# Reading an antibody interface on a TIGR03086 family protein

The starting design is an antibody Fv set against a TIGR03086 family protein from an Actinomycetes bacterium, possibly a single domain of it.

Target: MTVPDVVDDYRRATDAFGRRVALITGEQWGGSTPCTEWSVRDLVAHVLYEQLWIPPLVNGYTIFDVGDRLDGDQLGGDALGAWRRAQADVVKTIAIDGSLERIVNLSSGARSAADYLAEVTVDTLIHTWDLARAIGDDERLDDRLVRETLVAKCAEDEADFRLGGDDQSTLLSLFGRTP

Starting design: VH: DVQLQESGPSLVKPSQTLSLTCSVTGDSVDSDLWSWIRKFPGNRLEYMGFVSSTGSTHYNPSLKSRISITRDTSKNQYYLDLNSVTTEDTATYYCANLSKFYWGQGTLVTVSA VL: DIVLTQSPATLSVTPGNSVSLSCRASQSVNKGLHWYQQKSHESPRLLIKYASTLESGIPSRFSGSGSGTDFTLSINSVETEDFGMYFCQQGFMLPVTFGGGTKLEIK

The predicted pose of the binder on its target:
């Protein structure tokens, strides 16, 4: 099994999400999403928040060191600009030699920075579908990321998922969506 | 309360595989990082590797391809296999969680002909 | 690999006196440095986590300071139960590494 390029995967997933953020019209920001508790604005804010945590945690700060500094409205009046700045900061952080071998301490437990980045990449991939559906955009996800995620999920769950069919629908169903 | 308990043989012959089990109670091997550490005669501690919440692993480069760490989430256990042992592998072996700072009580493994 | 160098290797002290133990990292580990006590035939006991945070249940005579590359464990008014091995451990970067230890013994 080859090791996925976690940096390239992150860029692909976050570029795809950013393309949908760029398409949101003013009236759509208040609309519902497949995440029933979240408006479009809530969804985008949540995904942005997940990116903002990456640089401090990869640089060795704990959740307690950061405290509530990332709380509140991080989108502001220019959501796409906020997204692009957050993505750029993550890419800059993970481009440093050795950064992916650092230990990241989350409330849910410790993991390597590489595993942390992969988790955020998967969440971003799934939320790209949520956003695309919410705004009526193309719902097709990156086929390579979908397949890689599904293979990893099969191994993790000890399940024999049927690969090679409609992989995207299978993956979305595993994450509680009805495609 | 969380408890980690090592089990396995106390004597292994050179060239064999050293195999140990860590039984975890009070927490789940399905989350966090679960490590093996050893202490040599002379009080030198060495991190050997871990298994993660997803089953991914990291191994100390000093052990190269001799080490394998696996888990069984249904039994809430994780395992160490160290291949091709020599007398230099004689040590007290600990299972540990280094993010929550849990340690087992350790098990002495002697590698001798 | 990040090398942790502890000094002194052995420290002889009369109970009641105060001591400081040093741990130096070959490169920055931020605050990801932890201190343990280990007595003969026991597992390591966490004293200080993240350079300066006293672990619950550890006497307040123990304290830690430092960040980056230079770290200190201080024991104010050493008691007889404090004798044993002390080591530092960094959890900032893989592979996890330990210092060589400082033996604290009765003078």
């Amino acid at each position: 099994m080859t090791v996925p390029d976690v940096v390239d995967d992150y860029r692909r997933a976050t570029d795809a999400f950013g393309r949908r953020v760029a398409l949101i019209t003013g009236e759509q920001w208040g609309g519902s999403t497949p995440c029933t508790e979240w408006s479009v604005r809530d969804l985008v804010a949540h995904v942005l928040y997940e990116q903002l945590w990456i640089p401090p945690l990869v640089n060795g700060y704990t959740i307690f060191d950061v405290g509530d500094r990332l709380d509140g409205d991080q989108l502001g009046g220019d959501a796409l600009g906020a997204w692009r700045r957050a993505q750029a900061d993550v890419v800059k952080t993970i481009a440093i030699d050795g950064s992916l071998e650092r230990i990241v301490n989350l409330s849910s437990g410790a993991r390597s920075a590489a595993d942390y980045l992969a988790e955020v990449t998967v969440d971003t991939l799934i939320h790209t579908w949520d956003l695309a559906r919410a705004i009526g955009d193309d719902e097709r996800l990156d086929d390579r990321l979908v397949r890689e995620t599904l293979v990893a999920k099969c191994a993790e769950d000890e399940a024999d998922f049927r690969l090679g069919g409609d992989d995207q629908s299978t993956l979305l169903s595993l994450f509680g969506r009805t495609p | 309360d969380v408890q980690l308990q090592e089990s396995g043989p106390s004597l292994v012959k050179p060239s064999q595989t050293l195999s140990l089990t860590c039984s975890v109670t009070g927490d789940s091997v399905d989350s966090d990082l679960w490590s093996w550490i050893r202490k040599f005669p002379g009080n030198r501690l060495e991190y050997m590797g871990f298994v993660s919440s997803t089953g991914s692993t990291h191994y100390n480069p000093s052990l190269k391809s001799r080490i394998s760490i696996t888990r069984d989430t249904s039994k809430n256990q994780y395992y160490l296999d160290l291949n091709s042992v020599t007398t230099e592998d004689t040590a007290t072996y600990y299972c540990a969680n280094l993010s929550k700072f849990y340690w087992g009580q350790g098990t002495l493994v002697t590698v001798s002909a | 690999d990040i090398v942790l160098t502890q000094s002194p290797a052995t420290l002889s002290v009369t109970p009641g006196n105060s001591v400081s133990l040093s741990c130096r990292a070959s490169q920055s580990v931020n605050k990801g440095l932890h201190w343990y006590q280990q007595k003969s035939h026991e597992s390591p006991r966490l004293l200080i986590k993240y350079a300066s945070t006293l672990e619950s249940g550890i006497p307040s005579r123990f304290s830690g300071s430092g960040s980056g590359t230079d770290f200190t464990l201080s024991i104010n008014s050493v008691e007889t139960e404090d004798f044993g091995m002390y080591f530092c451990q960094q959890g900032f970067m893989l592979p996890v590494t330990f210092g060589g230890g400082t033996k604290l013994e009765i003078k």

Numbering runs sequentially along each chain, and binder residues are marked heavy or light. All structures and binding changes here are predictions, with nothing measured.

The heavy chain lies against target Gly109, Ala110 and Arg111 and reaches Asp115 and Glu156. The light chain meets target Asn59, Gly60 and Thr62, while its CDR-L3 loop runs along Glu101 to Ile103. Each step alters the reference, the best design so far.

## Beside the target's strands

What follows from heavy L33Q, where leucine packs against target Ala110 and Arg111? The calculation strongly disfavors it and finds no reliable binding position. A polar amide may be a poor partner for alanine's methyl group and arginine's hydrocarbon stem.

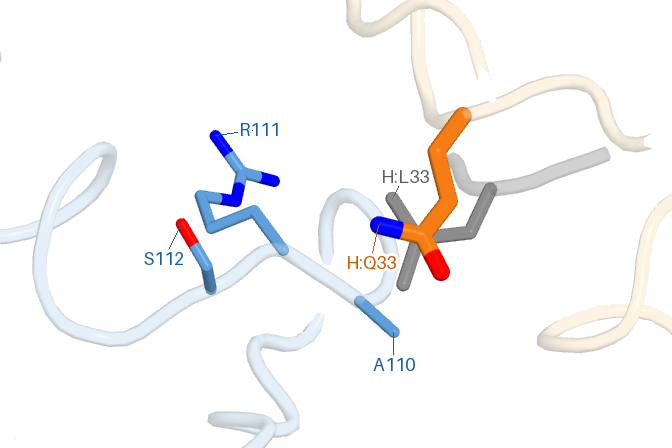
Heavy L33Q near target Ala110, Arg111 and Ser112, with the old side chain gray, the new one orange and target residues blue. Throughout, dashed lines are the polar contacts of just the one model drawn; the description keeps to bonds found in a majority of the models.

How does light G91Q fare, given that glycine only grazes target Ile103? Predicted affinity is much lower, and the complex cannot be modelled with confidence. Glutamine may lack hydrogen-bond partners beside that nonpolar side chain.

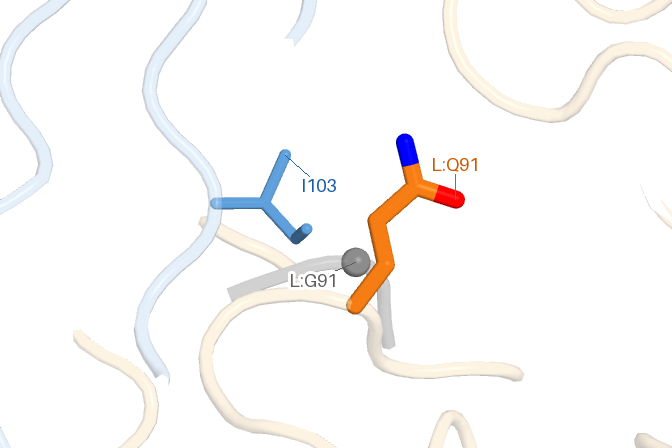
Light G91Q beside target Ile103.

## CDR-L1 and the target around Gly60

What about light G32N, at a glycine with no consistent target contact? It comes out ahead in the prediction and becomes the reference. The asparagine hydrogen-bonds to the backbone of target Gly60, so the gain probably comes from a short polar side chain reaching an available backbone group.

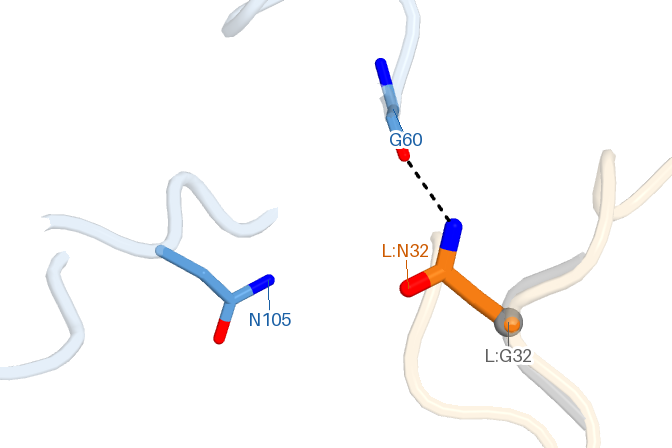
Light G32N with target Gly60 and Asn105.

What does light N30G do, removing an asparagine that hydrogen-bonds to the backbone of target Asn59? It is computed to be very unfavorable. Glycine makes no lasting contact, and the bond from light Asn32 to target Gly60 disappears too. In this design, light Asn30 may help hold its neighbor in place.

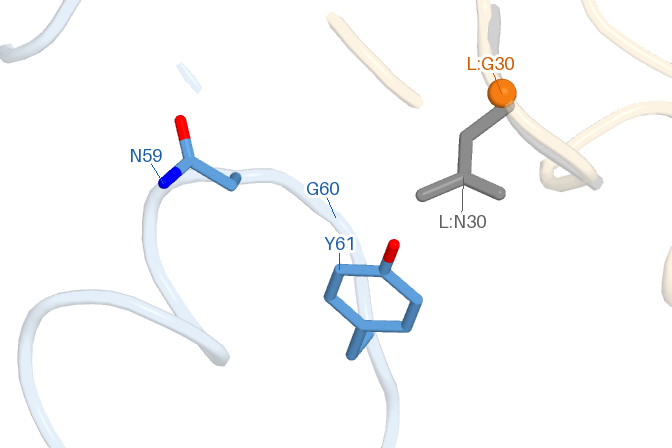
Light N30G with target Asn59, Gly60 and Tyr61.

## The aromatic contact in CDR-L3

Light Phe92 packs against target Asn59, Gly60 and Arg102 and shares a backbone hydrogen bond with Ile103, so how does F92N compare? It is a far poorer predicted binder, with no dependable placement. A small amide probably cannot replace the ring's broad surface.

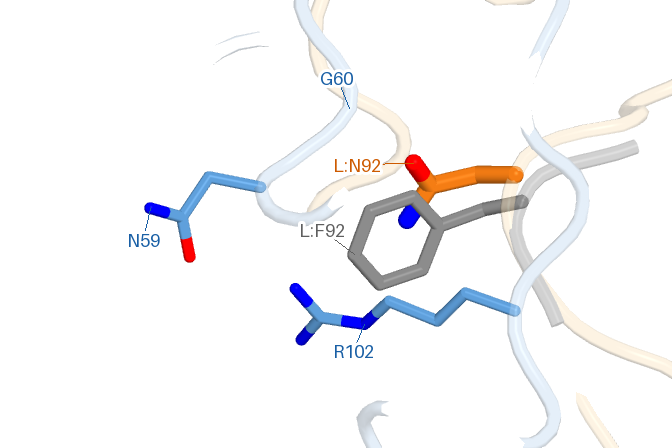
Light F92N with target Asn59, Gly60 and Arg102.

And light F92L, which trades the same ring for a branched nonpolar side chain? Predicted affinity is lower, though the drop is smaller. The backbone bond to target Ile103 survives and light Met93 now packs against Arg102, but the ring's packing is lost. Shape seems to matter here as well as hydrophobicity.

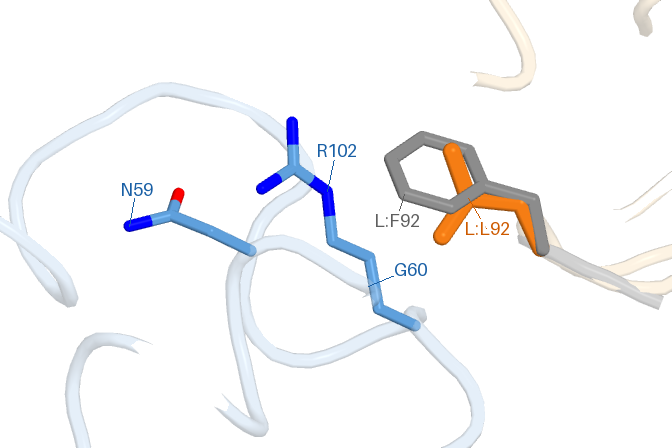
Light F92L with target Asn59, Gly60 and Arg102.

## Around the heavy loops

What happens with heavy T54R + light G91V + light V96D, where the threonine packs against target Glu156 and both light residues skim Ile103? The combination falls far behind in the prediction and has no reliable pose. Arginine could complement a glutamate, while aspartate could be costly beside isoleucine, but their effects cannot be separated.

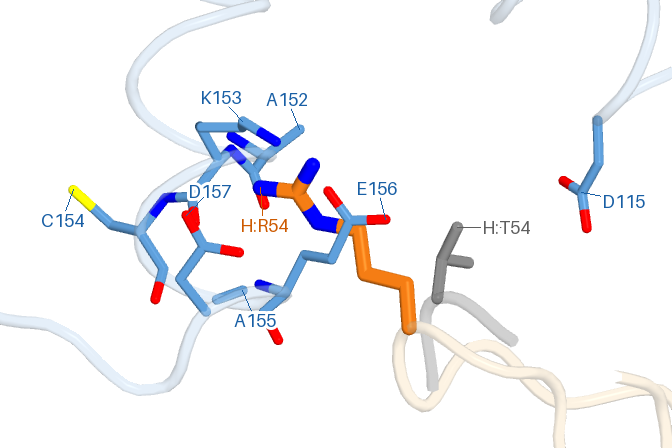
Heavy T54R, laid onto the earlier design's pose, near target Asp115 and Ala152 to Asp157.

How does heavy S31Q + D32F + S99T perform? Heavy Asp32 packs against target Gly109 and hydrogen-bonds to the Ala110 backbone, while heavy Ser31 brushes target Ser108 and heavy Ser99 brushes Asn105 and Ala110. The set is strongly disfavored by the calculation, leaving the binding position uncertain. Phenylalanine cannot hydrogen-bond as aspartate does, and all three changes add bulk, but no single cause is isolated.

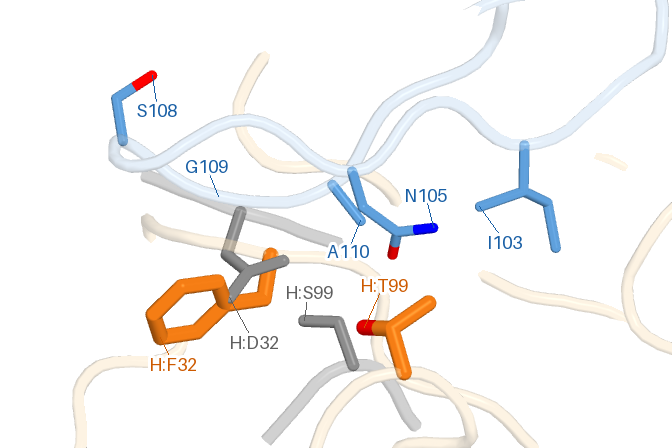
Heavy D32F + S99T with target Ile103, Asn105, Ser108, Gly109 and Ala110.

## Further along CDR-L3

What comes of light M93F, where methionine rests against target Gly98? Predicted affinity drops sharply, and no convincing complex emerges. A rigid ring may not fit where a flexible chain does.

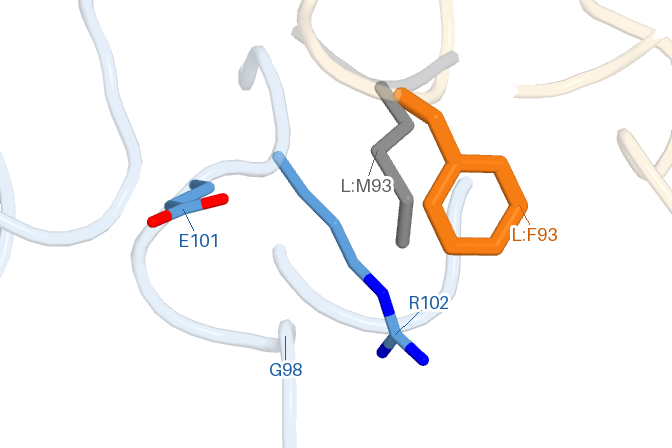
Light M93F with target Gly98, Glu101 and Arg102.

Light Leu94 packs against target Glu101 and Ile103 and makes a backbone hydrogen bond with Glu101, so what does L94W bring? It is a much poorer predicted binder, without a trustworthy pose. The large indole may push the two backbones apart.

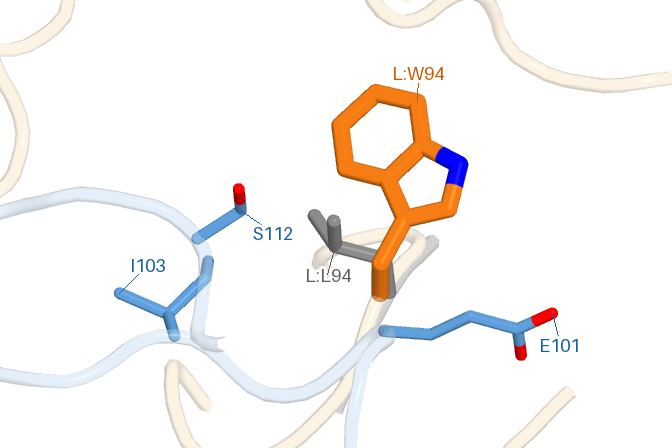
Light L94W with target Glu101, Ile103 and Ser112.

## The surface around Ala110

How does heavy L33A compare, shortening the leucine that lies against target Ala110 and Arg111? The calculation favors it, and it joins light G32N in the reference. Alanine packs against target Gly109 and Ala110. Heavy Phe50 gains packing with Arg111, and heavy Ser53 hydrogen-bonds to Arg111 and the Ser108 backbone.

Meanwhile, heavy Asp32 loses its contacts with target Gly109 and Ala110, and heavy Thr54 leaves Glu156. The smaller side chain seems to let the heavy chain settle differently, which the long, polar glutamine presumably could not do.

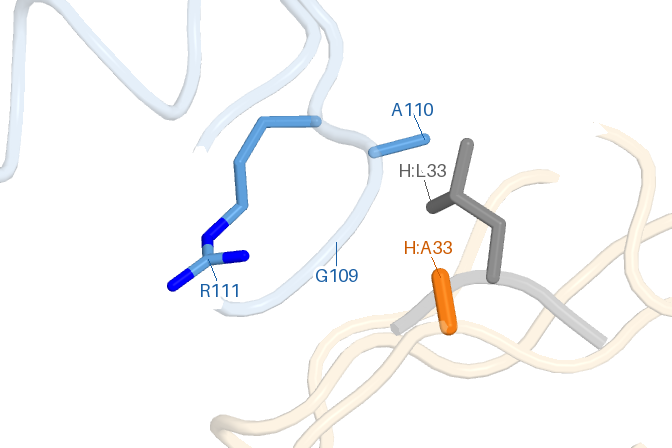
Heavy L33A with target Gly109, Ala110 and Arg111.

## Both sides of the interface

What does light M93F do in this reference, where methionine packs against target Glu101? It is again computed to be very unfavorable, with no reliable placement. The same result in two backgrounds suggests that the ring itself fits poorly.

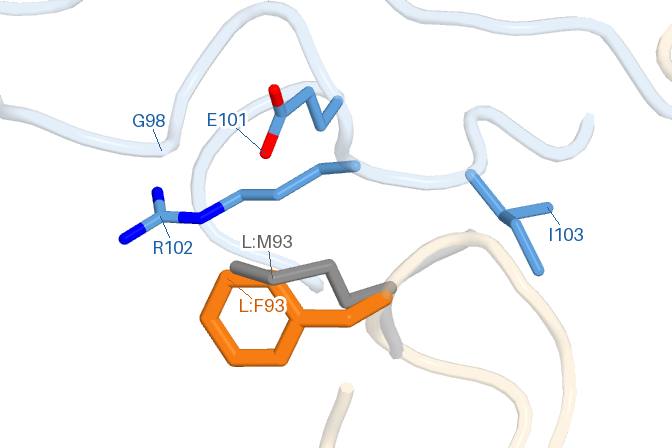
Light M93F with target Gly98, Glu101, Arg102 and Ile103.

What about heavy F50Y + heavy S56R + light G91I? The phenylalanine packs against target Ala110 and Arg111, the serine grazes Asp115, and the glycine grazes Ile103. Together the changes come out behind in the prediction.

Tyrosine trades that packing for a hydrogen bond to the target Ser112 backbone. Arginine forms salt bridges with target Asp115 and Glu156, also packing against Asp115 and bonding to its backbone, while isoleucine still only skims Ile103. Lost packing and the cost of stripping water from charges may outweigh the new bonds, though no change is tested alone.

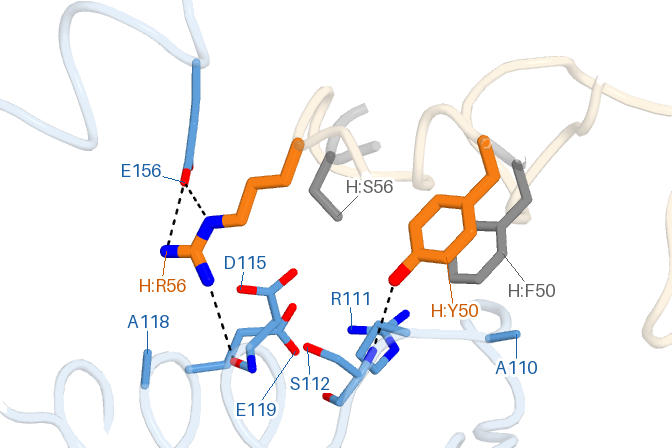
Heavy S56R + F50Y with target Ala110, Arg111, Ser112, Asp115, Ala118, Glu119 and Glu156.

How does heavy A33V + light F92P + light L94F fare? The alanine touches target Gly109 and Ala110, the phenylalanine Gly60 and Arg102, and the leucine Ile103 and Ser112; both light residues also make backbone bonds to the target. Predicted affinity is far lower, and the pose is unresolved. Proline lacks both the aromatic ring and a backbone NH, and the other changes add bulk, so any of them could contribute.

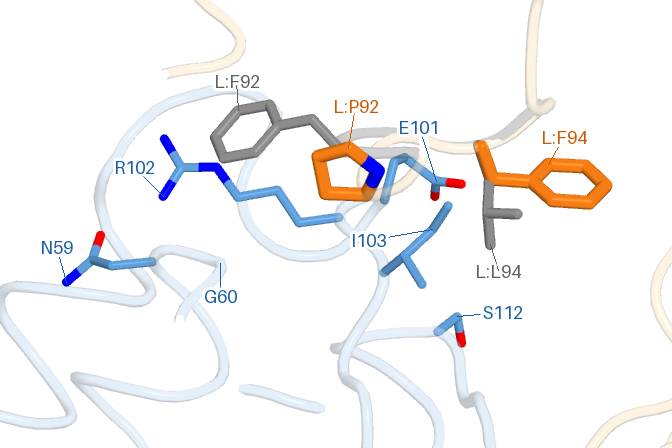
Light F92P + L94F, laid onto the earlier design's pose, with target Asn59, Gly60, Glu101, Arg102, Ile103 and Ser112.

## The target's strands and their connecting loop

What follows from heavy S99K, where serine only brushes target Asn105? It is strongly disfavored by the calculation. Yet lysine hydrogen-bonds to the backbones of target Leu106 and Ser107 and packs against Gly109. These contacts do not explain the result, though burying a charge without an acidic partner may be costly.

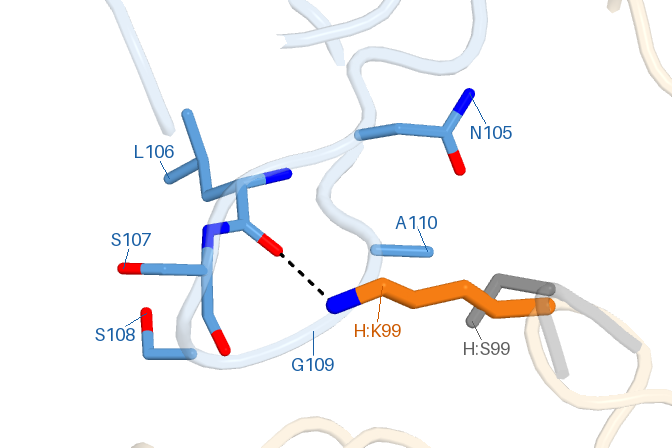
Heavy S99K with target Asn105 to Ala110.

What happens with light N30G + G91F + M93S, where the asparagine bonds to the target Asn59 backbone, the glycine grazes Ile103 and the methionine packs against Glu101? This is a better predicted binder and becomes the reference. Light Phe91 packs against target Ile103 and Ala110, light Ser93 only brushes Glu101 to Ile103, and light Gly30 has no stable contact.

The ring may fill a nonpolar space that the other residues tried there suit less well, but it cannot be credited alone. Light Asn32 keeps its bond to target Gly60 this time, so the earlier cost of N30G appears to depend on its surroundings.

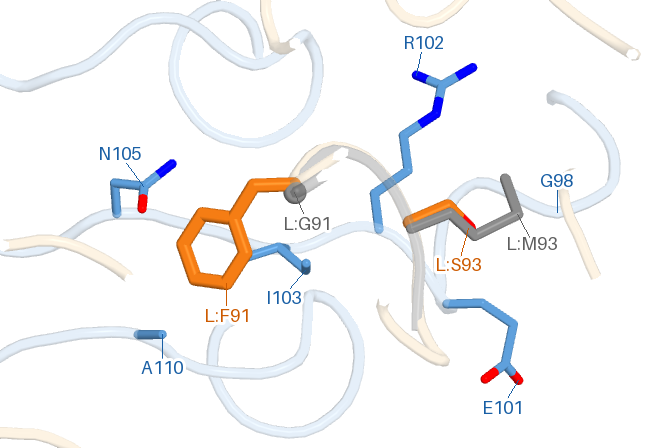
Light M93S + G91F with target Gly98, Glu101, Arg102, Ile103, Asn105 and Ala110.

## What this target wants

The best design carries heavy L33A and light N30G + G32N + G91F + M93S. Its interface is confidently modelled, and its predicted affinity is far higher than the starting design's.

Final design: VH: DVQLQESGPSLVKPSQTLSLTCSVTGDSVDSDAWSWIRKFPGNRLEYMGFVSSTGSTHYNPSLKSRISITRDTSKNQYYLDLNSVTTEDTATYYCANLSKFYWGQGTLVTVSA VL: DIVLTQSPATLSVTPGNSVSLSCRASQSVGKNLHWYQQKSHESPRLLIKYASTLESGIPSRFSGSGSGTDFTLSINSVETEDFGMYFCQQFFSLPVTFGGGTKLEIK

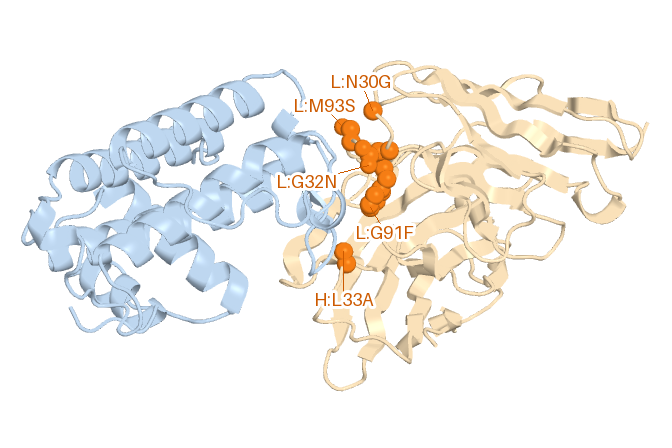
The whole final complex, with the target pale blue, the binder pale orange and side chains that differ from the start as orange spheres.

On the light chain, the predictions favor an aromatic ring at 92 against target Gly60 and Arg102, and leucine at 94 against Ile103 and Ser112. The backbones of these two residues bond to target Ile103 and Glu101, respectively. A short amide at light 32 reaches the Gly60 backbone, and light Tyr50 covers target Thr62. Light Phe91, against target Ile103 and Ala110, is favored in the company of light Gly30 and Ser93.

On the heavy chain, they favor a small nonpolar residue at 33 against target Gly109 and Ala110. Heavy Phe50 then packs against target Arg111, and heavy Ser53 bonds to Arg111 and Ser108.

The predictions argue against glutamine at heavy 33 or light 91, phenylalanine at light 93, tryptophan at light 94, lysine at heavy 99, and losing the ring at light 92. Overall, they favor close nonpolar fit and well-placed backbone hydrogen bonds, while added charged contacts do not by themselves ensure higher predicted affinity.